The target is a VOC domain-containing protein from Microbacteriaceae. Its binding site is a stretch of β-strands bearing nonpolar side chains and threonines, with an adjoining loop that mixes nonpolar and acidic residues.

Target sequence: MAEISALTVFAGLPVRRLAKAVEWYGEVLGREPDAHPAPTIADYYLTPDRVPEHGTLQLREDAGRAGGGMVTINVEDIALFAQSLERVHVAFDTQEFRIDAVDVSSVTVGTFEDPDGNAVTVVQPHLRTRR

Starting binder, an 80-residue minibinder: RKLSRKEKYALLKEFIELLAEFIKKVEKRNSDIDEEERARLVNLFLGLLNAGVQAVFGIDDEKVIRQFIEGFRELVEAYD

The two are predicted to dock like this:
């Protein structure tokens, strides 16, 4: 039986009105979409190298599914993300969980909903400085 | 009923404590690992962490979340 392999996968969030969602995520992410593959789709290439295969958030205009999306984004700086959410007046409760195992000292987790009700969870693992 | 954010963080805390315990057990069994093996262990930790976050925040039914956590607990307890 042949194994299926893929070159990449995109994380899709359904939104009611794309233009409004692009404005909102523009404030949160601090920039415009990297691509518009179709009039109803906007892509953000989230990694610093802007390579789509390394992490793409795709907003899709789909009124029937709007608000039903879930995504987890691992980040290097959750405090910066929290700062951005203040610009859109979204409460962003974060919690830090002590780990002290392997090279990980702790992890900080926070979640928010976008205006359509999609769930976005942000995670920052904090690496331990080697002794 | 829908779980509050505070309740979800409490469930995540339970899972993360188990995850830390599990990784410490794996680390103890592999005390002489090189840098490459250690990086794989960190990646294992991160993969399990993301699975737990997705389970806790992606599932509305507390009973189902607790079944996930208890299943992982049994795995951690059996790991020796």
């Amino acid at each position: 039986m042949a194994e299926i392999s893929a070159l990449t996968v995109f994380a899709g969030l359904p939104v009611r009105r794309l233009a409004k969602a692009v404005e909102w995520y523009g404030e949160v992410l601090g920039r415009e979409p990297d691509a518009h593959p179709a009039p109803t789709i906007a892509d953000y290439y989230l990694t610093p190298d802007r390579v789509p295969e390394h992490g793409t958030l795709q907003l899709r205009e789909d009124a029937g599914r709007a608000g039903g999306g879930m995504v987890t984004i691992n980040v290097e700086d959750i405090a910066l993300f929290a700062q951005s959410l203040e610009r859109v007046h979204v409460a962003f409760d974060t919690q830090e969980f002590r780990i002290d195992a392997v090279d990980v000292s702790s992890v900080t987790v926070g979640t928010f909903e976008d205006p359509d009700g999609n769930a976005v969870t942000v995670v920052q693992p904090h690496l331990r400085t080697r002794r | 009923r829908k779980l509050s954010r505070k309740e979800k963080y409490a469930l995540l805390k339970e899972f993360i404590e188990l995850l830390a315990e599990f990784i410490k057990k794996v680390e103890k069994r592999n005390s002489d690992i090189d840098e490459e093996e250690r990086a794989r262990l960190v990646n294992l930790f991160l993969g399990l962490l993301n699975a737990g976050v997705q389970a806790v925040f992606g599932i509305d039914d507390e009973k189902v979340i607790r079944q996930f956590i208890e299943g992982f607990r049994e795995l951690v307890e059996a790991y020796d």

Two binder helices meet this site. Helix 1 runs past target Thr111, Val109 and Phe97 toward the loop at Ala101 and Val102. Helix 2 returns from that loop across target Val107, Val123 and Thr121. Every target residue named here is numbered 70 or higher, and every binder residue below 60.

All structures and verdicts on binding are computed predictions about the interface, untested by experiment. Each step mutates the working design, the best so far, and is compared with it.

## Step 1: Positions 5, 20 and 57

Arg5Thr and Ala20Met in helix 1 accompany Phe57Tyr in helix 2. Arg5 hydrogen-bonds to the backbone of target Thr111, Phe57 rests against the same threonine, and Ala20 grazes target Ile99 and Ala101.

The variant is expected to be a weaker binder and is dropped. It cannot be placed on the target with confidence, so its contacts are unknown and no one mutation can be blamed.

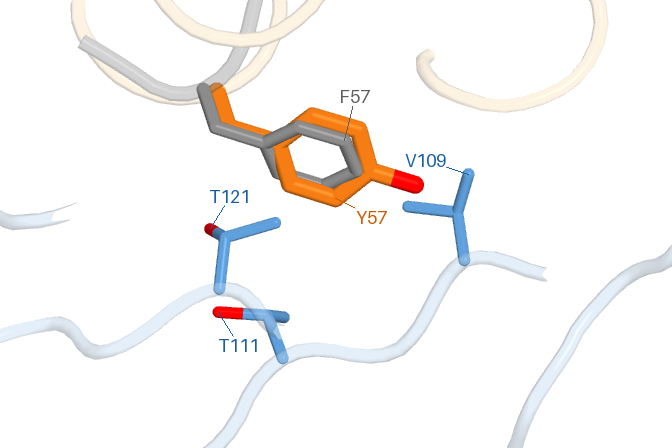
Phe57Tyr near target Val109, Thr111 and Thr121, with the old side chain gray, the new one orange and target residues blue. Each close-up shows one of several predicted models, with close polar atoms joined by dashes; a bond that most other predictions lack is treated as absent in the text.

## Step 2: Positions 20, 27 and 38

Ala20Ser, Glu27Asp and Arg38Gln all face the target loop. Ala20 makes only glancing contact, Glu27 hydrogen-bonds to the backbone of target Val102, and Arg38 forms a salt bridge with target Asp103.

Predicted binding weakens. Ser20 gains a hydrogen bond to the Ile99 backbone, but the shorter Asp27 scarcely reaches Val102, and neutral Gln38 offers Asp103 a hydrogen bond without a charge pair. The losses probably outweigh the gain.

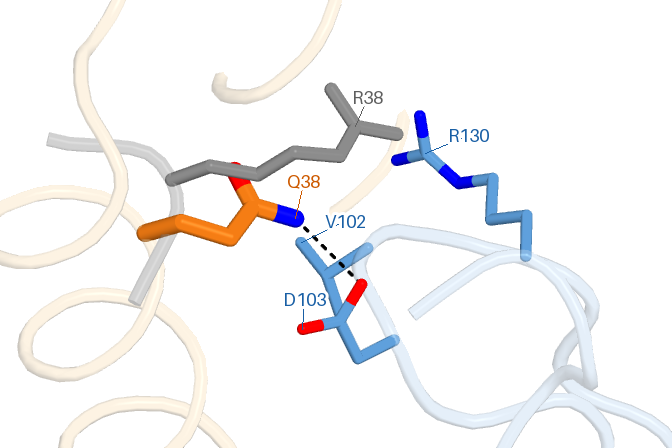
Arg38Gln beside target Val102, Asp103 and Arg130.

## Step 3: Position 35

Glu35Lys reverses the charge of a helix 2 residue that has no lasting contact with the target. Expected binding is about the same, and the mutation is not kept. The lysine finds no steady partner either, which likely explains the indifference.

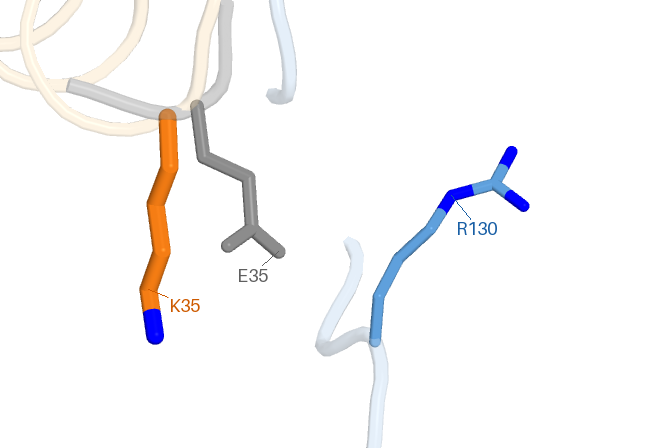
Glu35Lys, shown with target Arg130.

## Step 4: Positions 5, 13 and 42

Arg5Thr, Lys13Gly and Val42Ile come together. Arg5 bonds to the backbone of target Thr111, Lys13 lies against target Phe97, and Val42 in helix 2 touches target Val102 and Asp103.

The prediction hardly moves, so the starting design stays. Thr5 loses steady contact, Gly13 only brushes Phe97, and Ile42 retains Val102. The long side chains at 5 and 13 appear dispensable, although the three effects could offset one another.

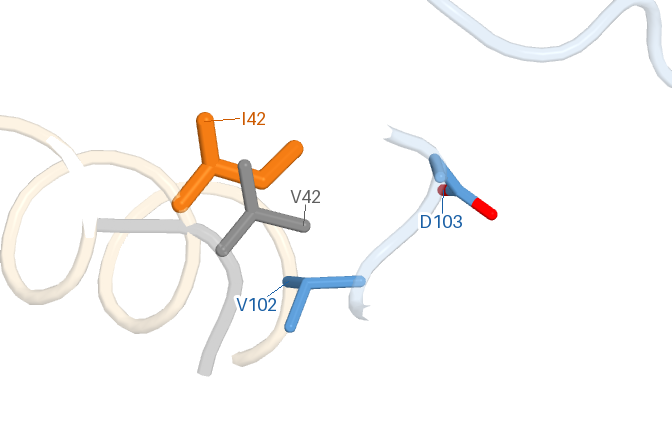
Val42Ile next to target Val102 and Asp103.

## Step 5: Position 5

Arg5Lys exchanges one basic residue for another where helix 1 touches target Thr111 and bonds to its backbone. The variant is expected to bind about equally well and is set aside. Lysine reproduces both contacts, presumably because it too carries a hydrogen-bond donor on a long, flexible chain.

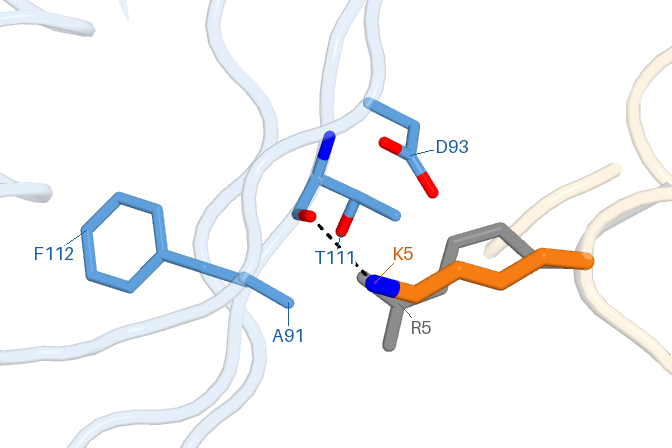
Arg5Lys with target Ala91, Asp93, Thr111 and Phe112.

## Step 6: Positions 9, 13 and 50

This step combines Tyr9Phe, Lys13Arg and Asn50Asp. Tyr9 sits against target Gln95, Phe97 and Val109 and hydrogen-bonds to the backbones of Asp93 and Val109. Lys13 touches target Phe97, while Asn50 in helix 2 skims target Thr72 and Asn74.

The result is expected to be a stronger binder and becomes the working design. Phe9 gives up the hydrogen bonds but stays against Gln95 and Phe97. Arg13 adds a hydrogen bond to Gln95, and Asp50 makes one to Thr72. These new polar links may help, as may having no hydroxyl to bury at position 9, but their contributions cannot be separated here.

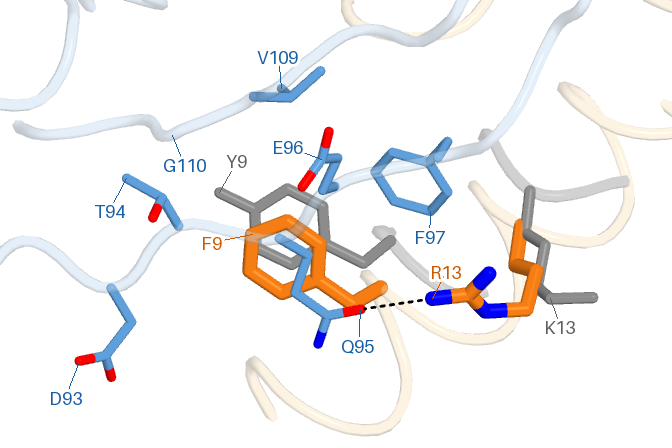
Tyr9Phe and Lys13Arg facing target Asp93, Gln95, Phe97 and Val109.

## Step 7: Positions 12, 16 and 42

Leu12Tyr, Ile16Phe and Val42Asp replace three aliphatic residues. Leu12 touches target Phe97 and Val109, Ile16 also meets Phe97, and Val42 rests on target Val102.

A far weaker binder is predicted, and all three are discarded. Tyr12 keeps only Phe97, Phe16 spreads onto target Arg98, Ile99 and Val107, and Asp42 trades Val102 for a salt bridge with target Arg130. Binder Glu27, Arg38 and Leu41 each lose an interaction with the target loop. Added bulk, a charge in a nonpolar patch, or both may dislodge the helices.

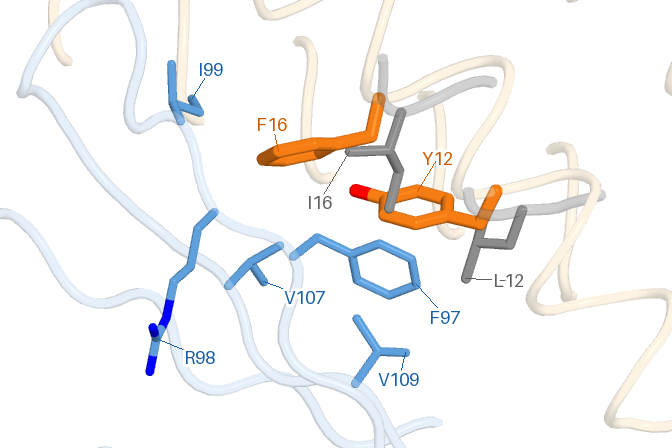
Ile16Phe and Leu12Tyr among target Phe97, Arg98, Ile99, Val107 and Val109.

## Step 8: Position 9

Phe9His puts a smaller, polar ring where phenylalanine lies against target Gln95 and Phe97. Modelled binding declines, so Phe9 stays. Histidine makes only faint contact with target Asp93 and Gln95, and binder Leu12 parts from target Val109. The position seems to favor a larger, less polar ring.

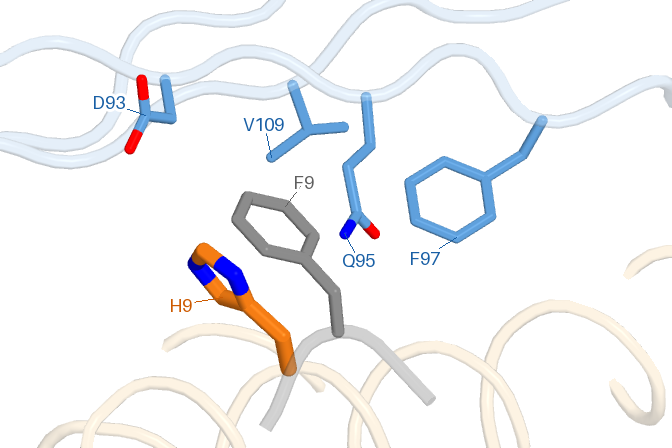
Phe9His near target Asp93, Gln95, Phe97 and Val109.

## Step 9: Position 9 again

Phe9Ile substitutes a branched aliphatic chain for the same ring beside target Gln95 and Phe97. This variant is also expected to be a weaker binder. Ile9 reaches Gln95 alone, and binder Leu12 again loses target Val109. Nonpolar character is apparently insufficient without the reach and flat face of the ring.

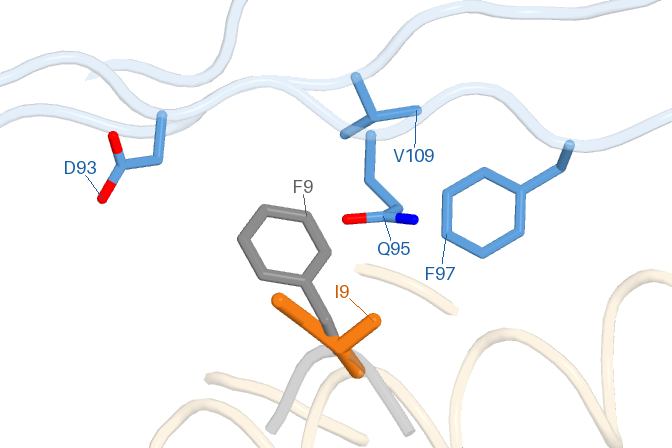
Phe9Ile near target Asp93, Gln95, Phe97 and Val109.

## Step 10: Position 16

Ile16Val trims one carbon from a helix 1 residue touching target Phe97. Predicted binding strengthens, and the valine is carried forward.

Val16 still meets Phe97. Binder Arg5 and Phe9 gain contact with target Asp93, while Phe9 loses Phe97 and Leu12 loses Val109. The smaller residue may let the helix settle differently, though this exchange of contacts does not clearly explain the gain.

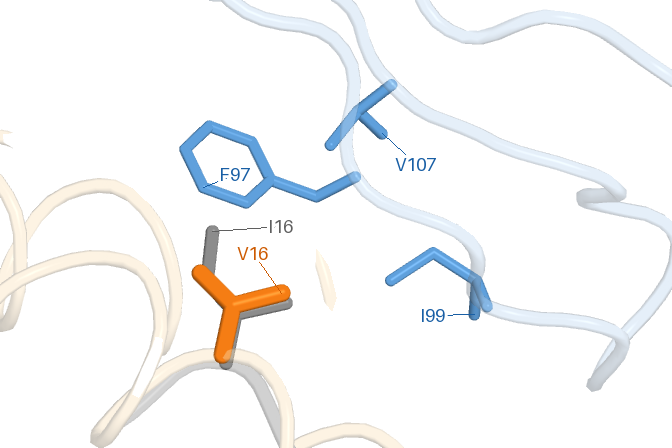
Ile16Val beside target Phe97, Ile99 and Val107.

## Step 11: Position 45

Phe45Leu removes a helix 2 ring that lies against target Ile99, Val104 and Val107. A stronger binder is expected, and leucine joins the working design.

Leu45 itself touches only Val104, but binder Arg38 now reaches target Val102 and Leu49 reaches target Val109. Less bulk at one position plausibly allows other parts of the helix to fit more closely.

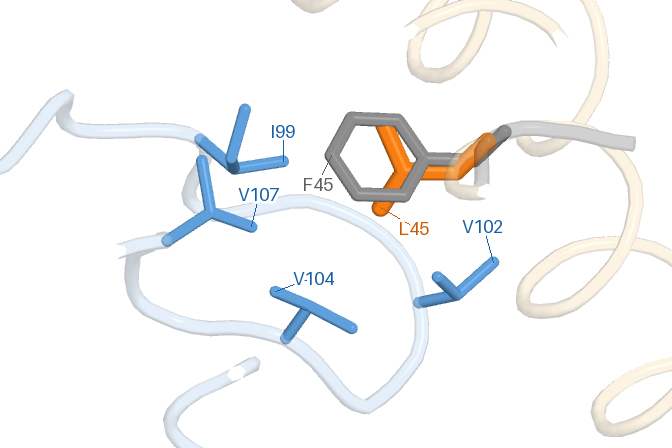
Phe45Leu among target Ile99, Val102, Val104 and Val107.

## Step 12: Position 12

Leu12Ala cuts a side chain resting on target Phe97 down to a methyl group. Predicted binding falls sharply, and leucine is retained.

Alanine scarcely reaches the ring. Elsewhere, binder Arg5 loses its bond to target Thr111, and Val42 and Leu49 lose target Val104 and Val109, respectively. Leu12 probably both covers Phe97 and helps seat the two helices.

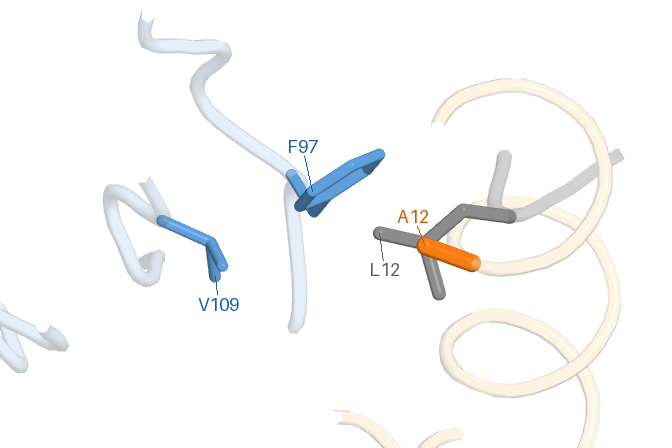
Leu12Ala opposite target Phe97 and Val109.

## Step 13: Positions 5, 13 and 24

Arg5Val, Arg13Gly and Lys24Arg alter helix 1. Arg5 bonds to the backbone of target Thr111, Arg13 bonds to target Gln95 and touches Phe97, and Lys24 rests against target Asp100.

No clear change in binding is predicted, and none is adopted. Val5 touches target Asp93, Gly13 has little contact, and Arg24 hydrogen-bonds to the backbones of target Ile99 and Asp100. Gains may balance losses, or these polar contacts may all count for little.

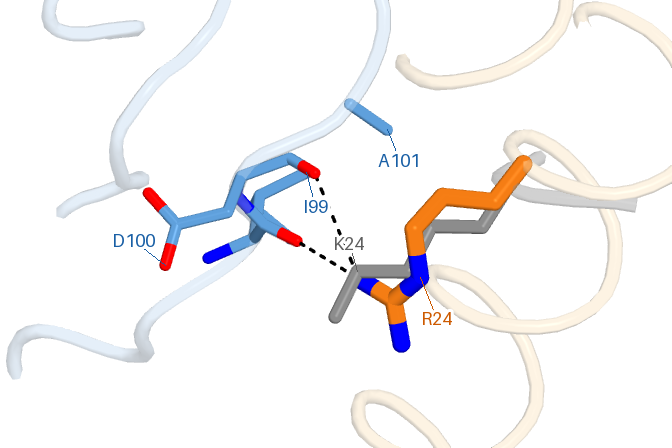
Lys24Arg alongside target Ile99, Asp100 and Ala101.

## Step 14: Position 5

Arg5Met places an uncharged chain where arginine bonds to the backbone of target Thr111. Expected binding holds level, and the working design is unchanged. Met5 merely grazes target Asp93, suggesting that the lost hydrogen bond is worth little, perhaps because water can replace it.

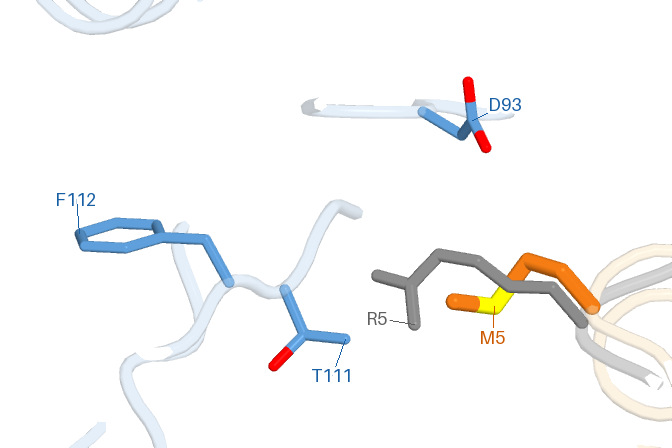
Arg5Met with target Asp93, Thr111 and Phe112.

## Step 15: Positions 27, 49 and 57

Glu27Phe, Leu49Met and Phe57Leu span the interface. Glu27 bonds to the backbone of target Val102, Leu49 nestles among target Val107, Val109 and Val123, and Phe57 covers target Thr111.

The combination is expected to be a much weaker binder and is rejected. Phe27 touches Val102 without the hydrogen bond, Met49 keeps only Val107, and Leu57 still meets Thr111. Binder Phe9, Arg13 and Lys24 also lose contacts. A looser hold on the loop and a poorer fit among the valines are both plausible causes.

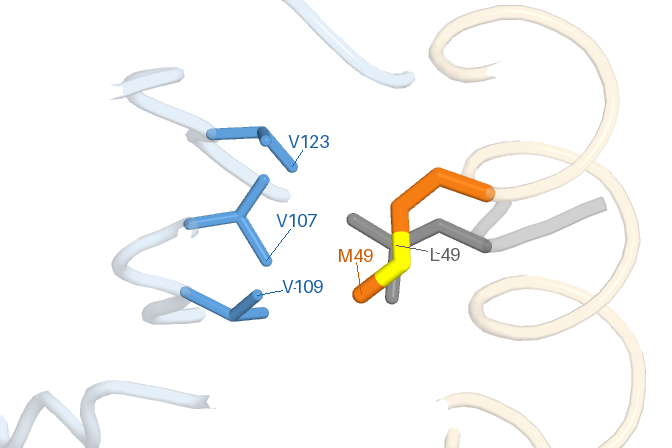
Leu49Met over target Val107, Val109 and Val123.

## Step 16: Position 13

Arg13Gly, now alone, removes the side chain that bonds to target Gln95 and leans on Phe97. Predicted affinity is essentially unchanged, and arginine stays. Glycine hardly contacts Phe97, while binder Leu12 regains target Val109. The bond to Gln95 therefore seems optional in this design.

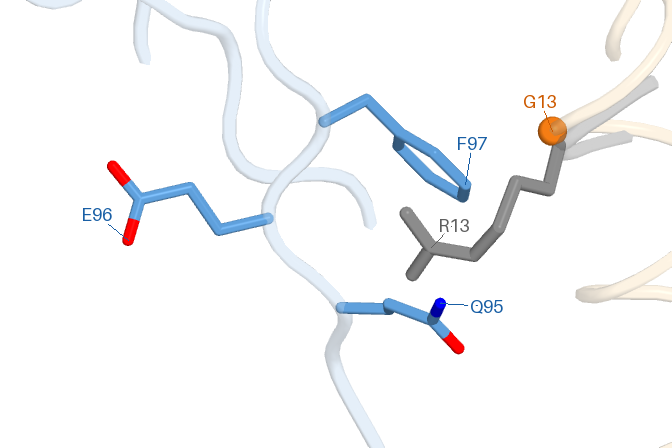
Arg13Gly facing target Gln95, Glu96 and Phe97.

## Step 17: Positions 12, 13 and 20

Leu12Phe, Arg13Ala and Ala20Leu reshape helix 1. Leu12 and Arg13 touch target Phe97, Arg13 also bonds to target Gln95, and Ala20 sits against target Ile99.

Binding is predicted to be far weaker, so the set is dropped. Phe12 meets Phe97 and Val109, Ala13 touches Phe97, and Leu20 keeps Ile99, but binder Ile23 and Lys24 lose target Val102 and Asp100. Since position 13 tolerates glycine, extra bulk at 12 or 20 is the likelier cause, perhaps by levering the helix off the loop.

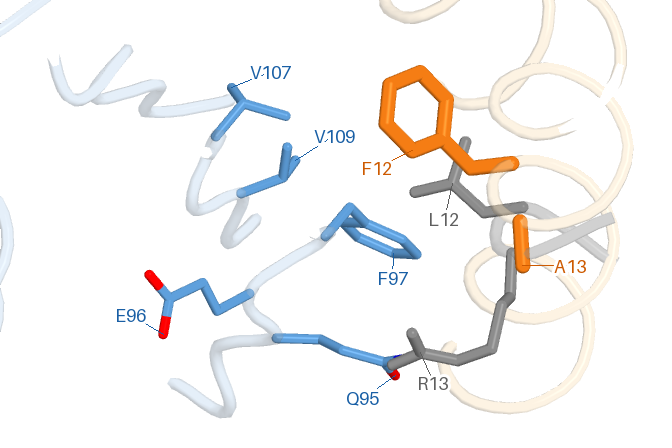
Leu12Phe and Arg13Ala near target Gln95, Phe97, Val107 and Val109.

## Step 18: Position 16

Val16Leu lengthens a side chain touching target Phe97 and moves its branch point outward. The expected result is a weaker binder, and valine remains.

Leu16 keeps Phe97 and binder Leu12 gains target Val109, but Phe9, Leu49 and Asp50 lose close contact with target Asp93, Val109 and Thr72, respectively. With valine favored over both isoleucine and leucine, space here appears limited.

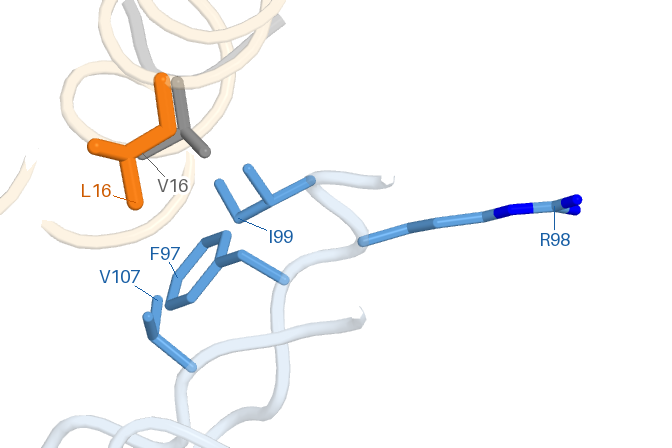
Val16Leu beside target Phe97, Arg98, Ile99 and Val107.

## Step 19: Position 5

Arg5Thr, on its own, shortens the residue that bonds to the backbone of target Thr111. The variant is expected to be a comparable binder and is not taken up. Thr5 only brushes target Asp93. This tolerance hints that the loss in step 1 involves Ala20Met or Phe57Tyr, although the surrounding design differs.

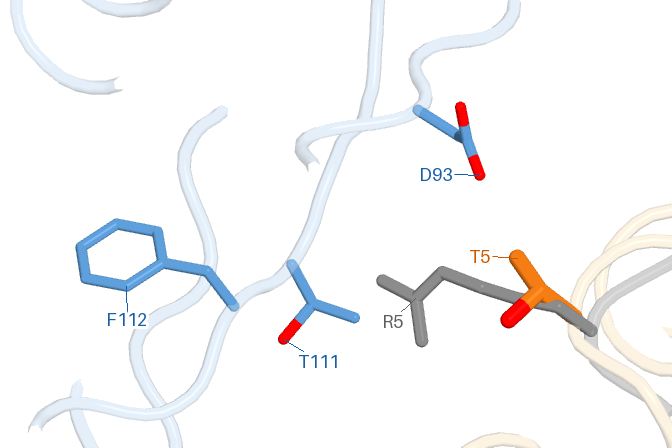
Arg5Thr with target Asp93, Thr111 and Phe112.

## The resulting design

The best design is the one reached in step 11, carrying Tyr9Phe, Lys13Arg, Ile16Val, Phe45Leu and Asn50Asp. It is expected to be a far stronger binder than the starting design, and its interface is predicted with confidence.

Final sequence: RKLSRKEKFALLREFVELLAEFIKKVEKRNSDIDEEERARLVNLLLGLLDAGVQAVFGIDDEKVIRQFIEGFRELVEAYD

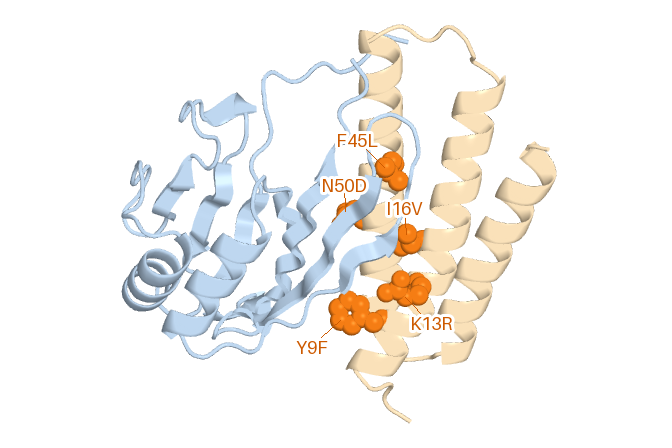
The final complex, with the target pale blue, the binder pale orange and side chains that differ from the start as orange spheres.

## What the target wants

The predictions favor a nonpolar binder face with carefully sized side chains. Around target Phe97, helix 1 does best with phenylalanine at 9, leucine at 12 and a compact valine at 16. On helix 2, leucine is preferred to phenylalanine at 45, beside target Val104.

Other preferences rest on combined mutations and are less certain. They include Leu49 among the target's strand valines, a small residue at 20 and a nonpolar one at 42. The favored polar contacts join binder Glu27 to the backbone of target Val102, Arg38 to target Asp103, and Asp50 to target Thr72. Binder positions 5, 13 and 35 tolerate change, even though the first two make hydrogen bonds.

The predictions argue against cutting Leu12 to alanine, replacing Phe9 with histidine or isoleucine, and enlarging Val16. More tentatively, they disfavor aromatic rings at 12, bulk at 20, a negative charge at 42, and mutations that give up the hold of Glu27 and Arg38 on the target loop.